# A minibinder for Bacillus subtilis uracil-DNA glycosylase

Target, uracil-DNA glycosylase: MKQLLQDSWWNQLKEEFEKPYYQELREMLKREYAEQTIYPDSRDIFNALHYTSYDDVKVVILGQDPYHGPGQAQGLSFSVKPGVKQPPSLKNIFLELQQDIGCSIPNHGSLVSWAKQGVLLLNTVLTVRRGQANSHKGKGWERLTDRIIDVLSERERPVIFILWGRHAQMKKERIDTSKHFIIESTHPSPFSARNGFFGSRPFSRANAYLEKMGEAPIDWCIKDL

Starting binder, 63 residues: QKIIVDDDEIIQFNSALQYLLQKDNTEYDDLIQKVVNAKTSEEKKRYLQELVAKVEALKKADQ

Predicted starting complex, target first:
């Protein structure tokens, strides 16, 4: 089996890639990428794990599946490539960031600078057909991404899990709260943000936990490009 | 907080909104605001279903 991930993640996850569910997922993905327009680019599927090593994870932000529009998805939850219009949920994230910490609203939507600081921007489903939200739900991705949550929960050094909305919050049962911290609110979508996301101050609260643990804070402010 | 939000409803809303934004279509901005500003779960669901129906009709017309 070829190594798919950097050593820190591979050492935690390599057995998953030999299991029947992943073999079935891999075969489905081969057909889908050959026959459909699938996002993100196949080289970007594991970008969350590429930018943030297992040992470097300080904060997890869970998303559902990738953006399904052309040019948007880059393998990081909520993040869009530079030059792409900020999606409505991401605009609300930046509004809360401004109110919480005082950051300027950035002129782009790339969250790569967060990922490079130990923010794991993880979708629970890692691929999607163009224009068809949730089209790869239930195909096996969730089992792999649940295992990612499990290995982080088993880690002794604490992780802060930011869980927006019920889908993300269903993962709480996998998280050992004797070791790790949970920050939760409603989802940043305009559909739900006024019902608990705005005013939840997740960024300053995450940094407060990091400081308590003797860890460097995240610089959540994003520089213009 | 007092409005119960289903994960599928968030996905439906986001998909509908992204379609309209991609097409630069502002025809349903008032309906979008009704969904966002609804005061009860029942109203929110009703406006959402209306929005989804309008966008699905647009998608079929564009095929």

The binder's first helix lay across target Gln64, Pro88, His187 and Ser189, while side chains from all three helices gathered around target Phe191. Target Lys85 and Arg194 offered positively charged partners.

All structures were computed, and every effect reported here came from prediction rather than measurement. Each candidate was made from, and compared with, the best design so far, called the reference. Residues are the binder's unless assigned to the target.

## The first helix and the Arg194 contact

Candidate 1 changed leucine 21 to glutamate, which seemed to leave predicted affinity slightly higher. Leu21 had rested against target Pro88; Glu21 only grazed target Lys85, Pro88 and Lys91. Attraction to those lysines may have outweighed the reduced packing. This became the reference.

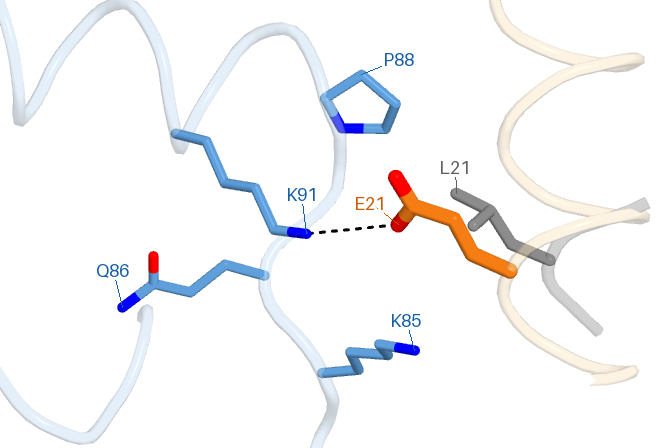
Leucine 21 (gray) to glutamate (orange), with target Lys85, Pro88 and Lys91 (blue). These views use one predicted model apiece and draw its polar contacts as dashes; some don't hold up in repeat predictions, and the text doesn't count them.

Candidate 2 took on glutamine 18 to isoleucine and asparagine 37 to glutamine, and the predicted result was a loss of binding. Position 18 traded a hydrogen bond to target Gln72 for packing against target Pro87 and Pro88, while position 37 lost its hydrogen bond to target Arg194. Either loss could have mattered. The reference stood.

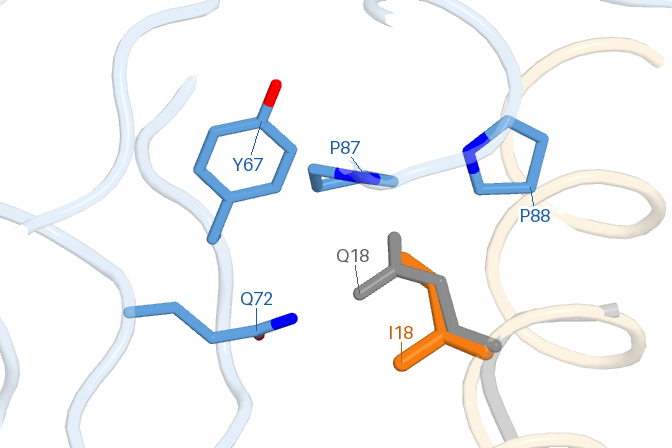
Glutamine 18 to isoleucine, with target Gln72, Pro87 and Pro88.

Candidate 3, with glutamate 9 to valine, glutamate 21 to aspartate and asparagine 37 to arginine, proved inferior in modelled binding and was dropped. It had no reliable placement, so contacts could not explain the result, though Arg37 might have repelled target Arg194.

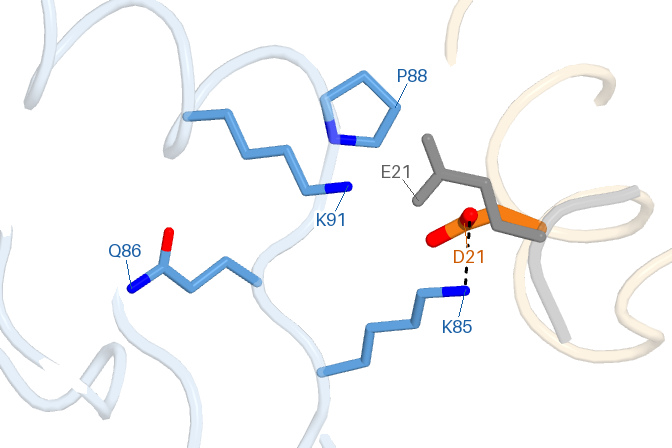
Glutamate 21 to aspartate, with target Lys85 and Lys91.

## Around target Phe191

In candidate 4, the computed effect of phenylalanine 13 to tryptophan was strongly unfavorable. Phe13 had packed against target Pro190 and Phe191; with Trp13, the binding arrangement became uncertain. The larger ring probably did not fit, and phenylalanine stayed.

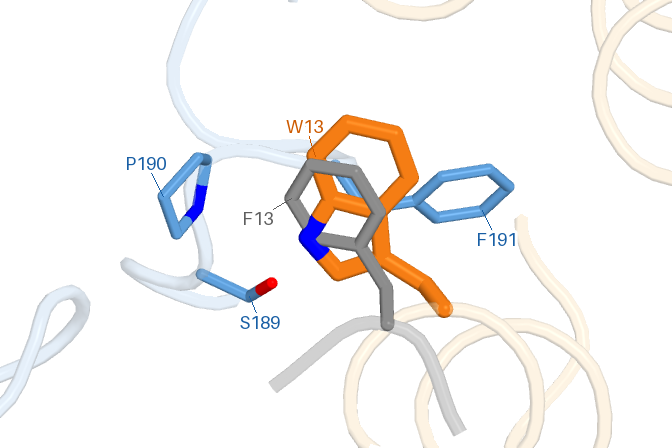
Phenylalanine 13 to tryptophan, with target Pro190 and Phe191.

Candidate 5 combined isoleucine 4 to glutamine, asparagine 37 to aspartate and lysine 44 to tyrosine, and was predicted to bind far worse. Ile4 had lacked a steady target contact, but Asn37 had bonded to target Arg194, and Lys44 had both lain against target Phe191 and hydrogen-bonded to its backbone. No dependable complex emerged to show which change mattered, and none was kept.

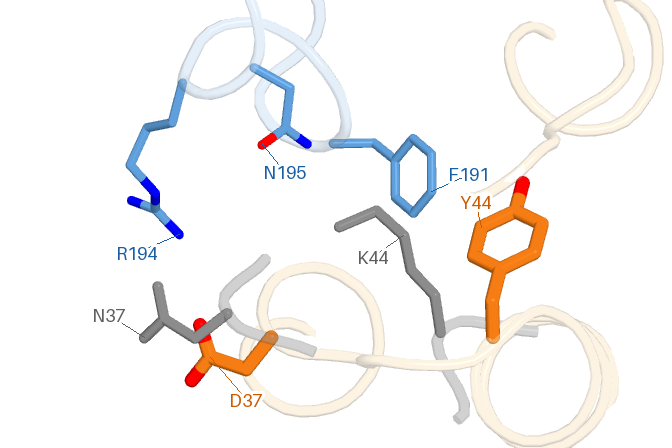
Lysine 44 to tyrosine and asparagine 37 to aspartate, with target Phe191 and Arg194.

## Along the face of the first helix

In candidate 6, asparagine 14 to aspartate, glutamine 18 to asparagine and valine 35 to isoleucine appeared to raise predicted affinity. Asp14 kept the hydrogen bond to target Ser189 and also reached target Ser89, plausibly because a carboxylate accepts bonds well from hydroxyls. Asn18 and Ile35 preserved contacts with target Gln72 and Phe191, respectively, and Asp8 gained a salt bridge to target Lys137. The changes were carried forward together, their separate contributions unknown.

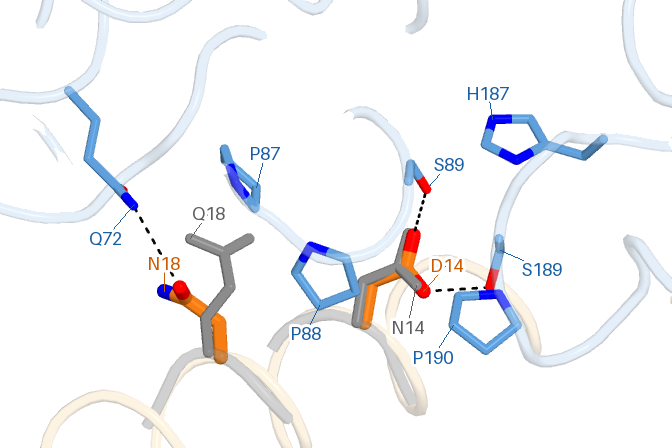
Asparagine 14 to aspartate and glutamine 18 to asparagine, with target Gln72, Ser89 and Ser189.

When candidate 7 took on isoleucine 11 to threonine, predicted binding improved. Ile11 had packed against target Gln64, whereas Thr11 only brushed target Gln64, Ala133 and Asn134. This largely polar patch may have preferred a smaller, polar neighbor. Thr11 was retained.

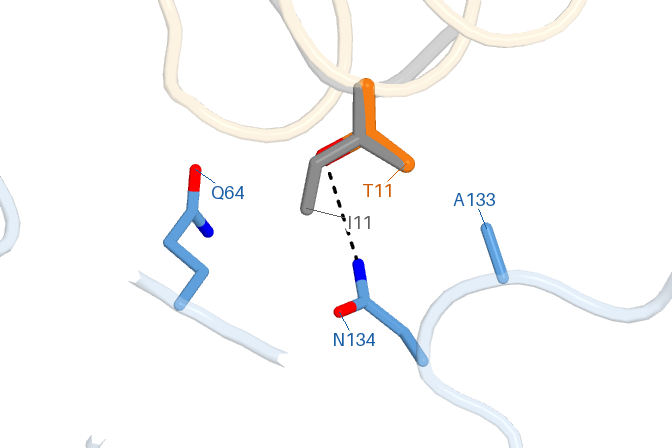
Isoleucine 11 to threonine, with target Gln64, Ala133 and Asn134.

Candidate 8, carrying aspartate 14 to asparagine, asparagine 18 to glutamate and glutamate 21 to leucine, was inferior to the reference in computed binding. Glu18 added contacts with target His68 and Gly69. However, position 14 lost its bond to target Ser89, Ser15 its bond to target His68, and position 21 a salt bridge it had by then formed with target Lys91. These losses presumably dominated, and the reference stood.

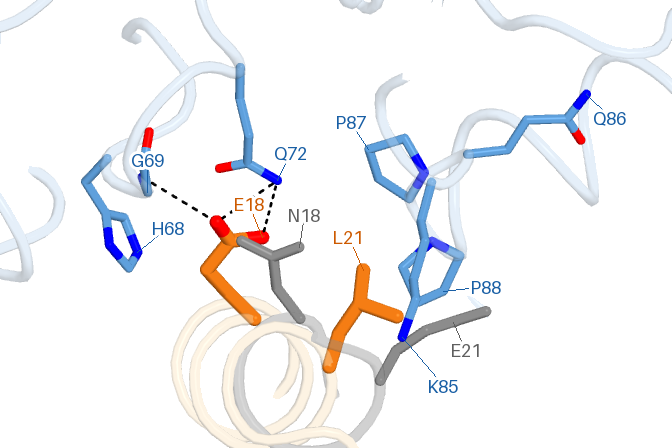
Glutamate 21 to leucine and asparagine 18 to glutamate, with target His68, Gln72 and Lys85.

In candidate 9, isoleucine 10 to valine, serine 15 to asparagine and leucine 17 to alanine had a favorable predicted effect. The smaller Val10 and Ala17 still reached target His187 and Pro88, respectively, and Asn15 added packing to the hydrogen bond with target His68. Asn18 newly met target Pro87 and Pro88, and Gln22 met target Gln72, suggesting a more closely seated helix. This became the reference.

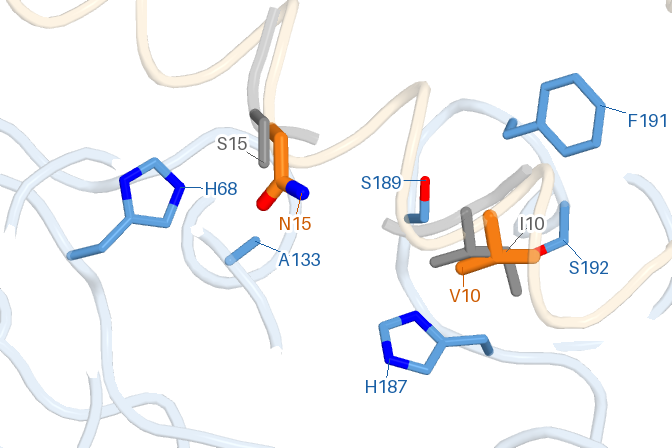
Isoleucine 10 to valine and serine 15 to asparagine, with target His68 and His187.

Candidate 10 changed valine 10 to isoleucine and glutamate 21 to leucine, and was predicted to bind slightly better. Ile10 stayed against target His187. Leu21 exchanged the salt bridge to target Lys91 for packing against target Lys85 and Pro87, while Ala17 left target Pro88. Nonpolar contact could apparently substitute for the charge pair here. Both changes were kept.

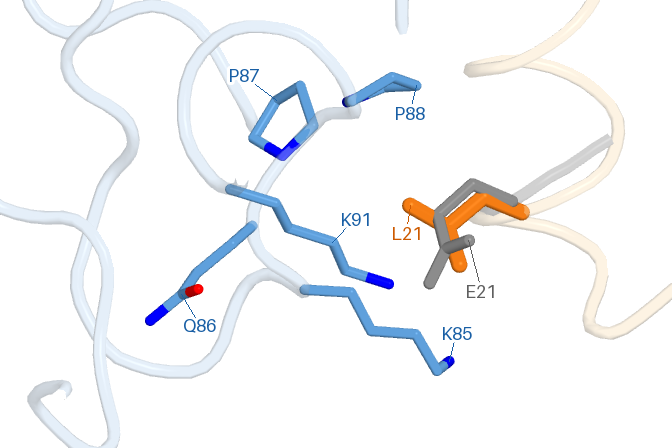
Glutamate 21 to leucine, with target Lys85, Pro87 and Lys91.

## The flanking contacts and the helix bundle

In candidate 11, asparagine 15 to serine, glutamine 22 to methionine and valine 36 to isoleucine seemed to leave predicted affinity where it was. Ser15 kept only the hydrogen bond with target His68, Met22 lost the bond to the backbone of target Lys85, and Ile36 touched target Pro190 but no longer Arg194. The contacts did not explain why these losses cost so little. The reference remained.

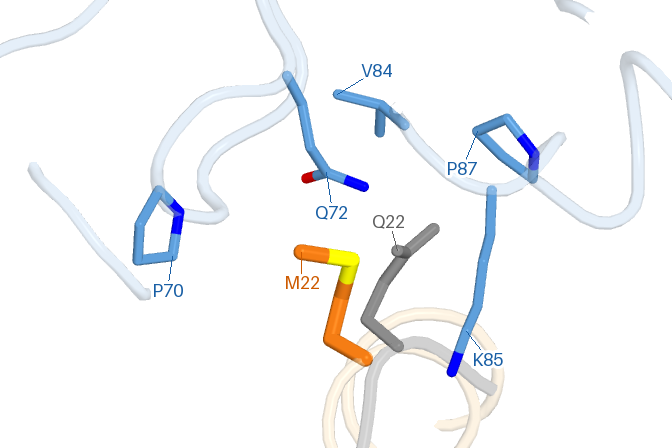
Glutamine 22 to methionine, with target Gln72 and Lys85.

Candidate 12 took on asparagine 15 to serine, valine 36 to isoleucine and lysine 45 to arginine, with essentially no change in expected binding. Ser15 still bonded to target His68, Ile36 covered target Pro190 and Arg194 as valine had, and position 45 had no steady target partner in either form. These conservative changes were not kept.

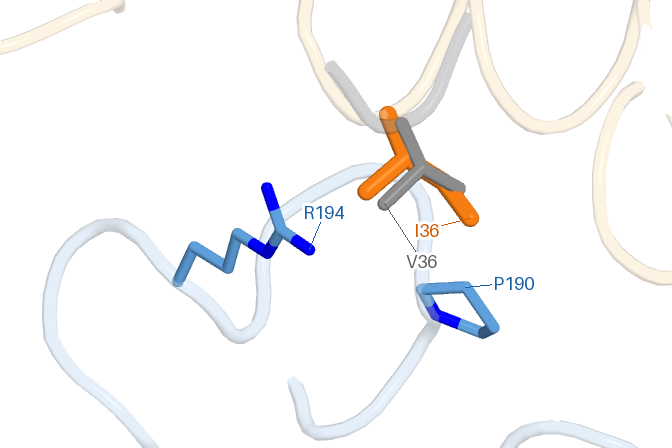
Valine 36 to isoleucine, with target Pro190 and Arg194.

Set against the reference, candidate 13, leucine 48 to methionine, was slightly inferior in predicted binding. Both side chains contacted target Phe191, but branched leucine may have given firmer support than flexible methionine. Leu48 stayed.

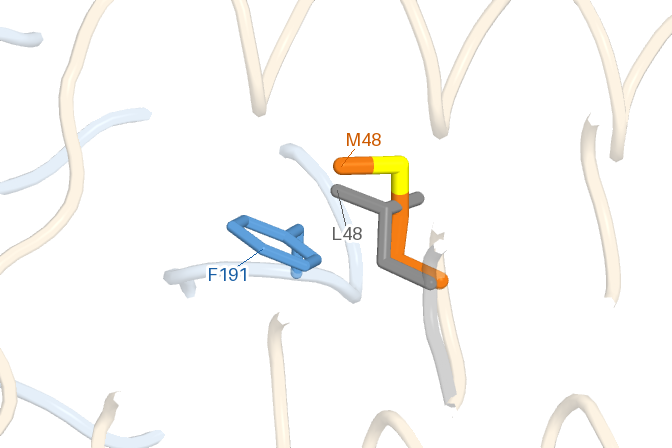
Leucine 48 to methionine, with target Phe191.

In candidate 14, glutamate 9 to glutamine, leucine 21 to tyrosine and isoleucine 35 to phenylalanine had a strongly unfavorable computed effect and were discarded. Glu9 and Ile35 had adjoined target Phe191, and Leu21 target Lys85 and Pro87. The new rings might have caused crowding, but the modelled complex was too uncertain to tell.

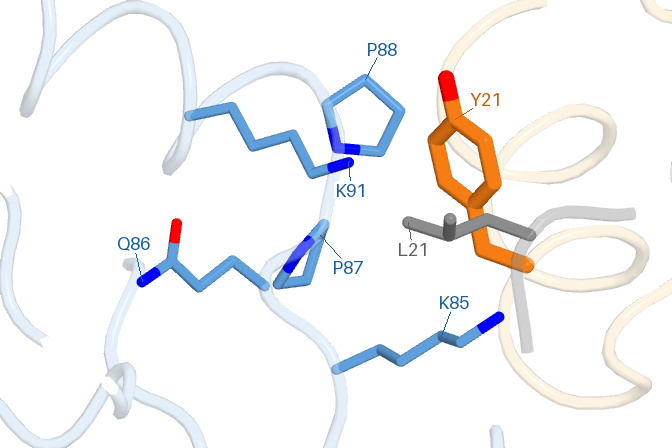
Leucine 21 to tyrosine, with target Lys85, Pro87 and Lys91.

Candidate 15 joined asparagine 15 to serine, valine 36 to isoleucine and tyrosine 47 to leucine; predicted binding was slightly better, making it the reference. Ser15 retained the bond to target His68, and Ile36 the packing against target Pro190 and Arg194. Because that pair had appeared in neutral candidates, Leu47 may have helped from within the bundle, although position 47 had no steady target contact and was never changed alone.

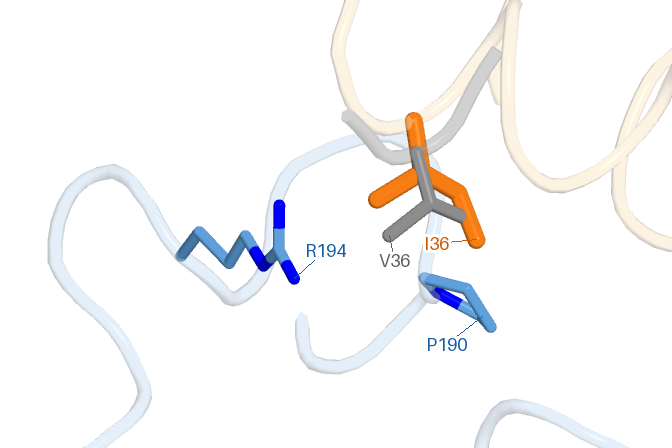
Valine 36 to isoleucine, beside target Pro190 and Arg194.

In candidate 16, glutamate 9 to valine appeared to leave modelled affinity unchanged. Either side chain lay against target Phe191, suggesting that this contact did not require a charge. Glu9 remained.

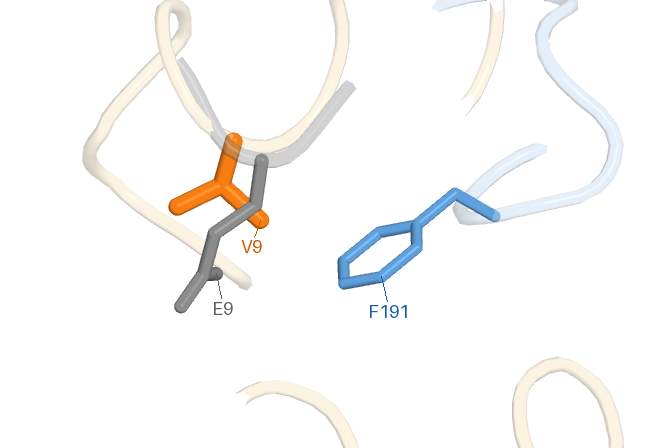
Glutamate 9 to valine, with target Phe191.

When candidate 17 took on glutamine 22 to methionine, predicted binding stayed about the same. Packing against target Pro70 and Gln72 replaced the hydrogen bond to the backbone of target Lys85, perhaps an even trade. The reference stood.

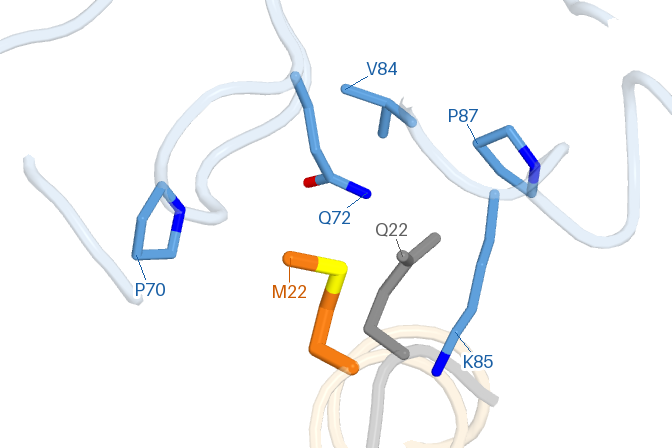
Glutamine 22 to methionine, with target Pro70, Gln72 and Lys85.

## The whole interface

The best design was candidate 15, predicted to bind far better than the start: QKIIVDDDEITQFDSAANYLLQKDNTEYDDLIQKIINAKTSEEKKRLLQELVAKVEALKKADQ

It differed from the starting binder by Thr11, Asp14, Ala17, Asn18, Ile35, Ile36 and Leu47.

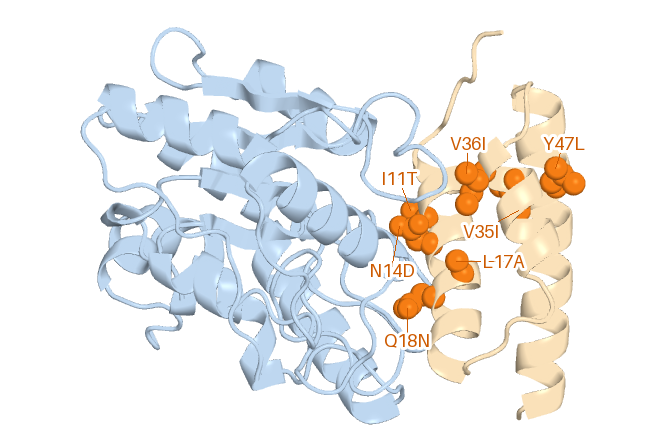
The final complex, with the target pale blue, the binder pale orange and side chains that differ from the start as orange spheres.

The predictions favored a snug, largely nonpolar surface around target Pro190 and Phe191, built from Phe13, Ile35, Leu48 and valine or isoleucine at 36. Lys44 and Asn37 supplied hydrogen bonds beside it, and a branched aliphatic residue at 10 covered target His187.

Along the first helix, they favored compact polar side chains: threonine at 11 near target Gln64, aspartate at 14 between target Ser89 and Ser189, serine or asparagine at 15 for target His68, and asparagine at 18 for target Gln72. Alanine sufficed at 17, and positions 9, 21 and 22 each accepted both a polar and an aliphatic residue.

The predictions disfavored tryptophan at 13 and, mildly, methionine at 48. Combinations that replaced Asn37 or introduced aromatic rings at 21, 35 or 44 also fared poorly, although no single change among them could be blamed.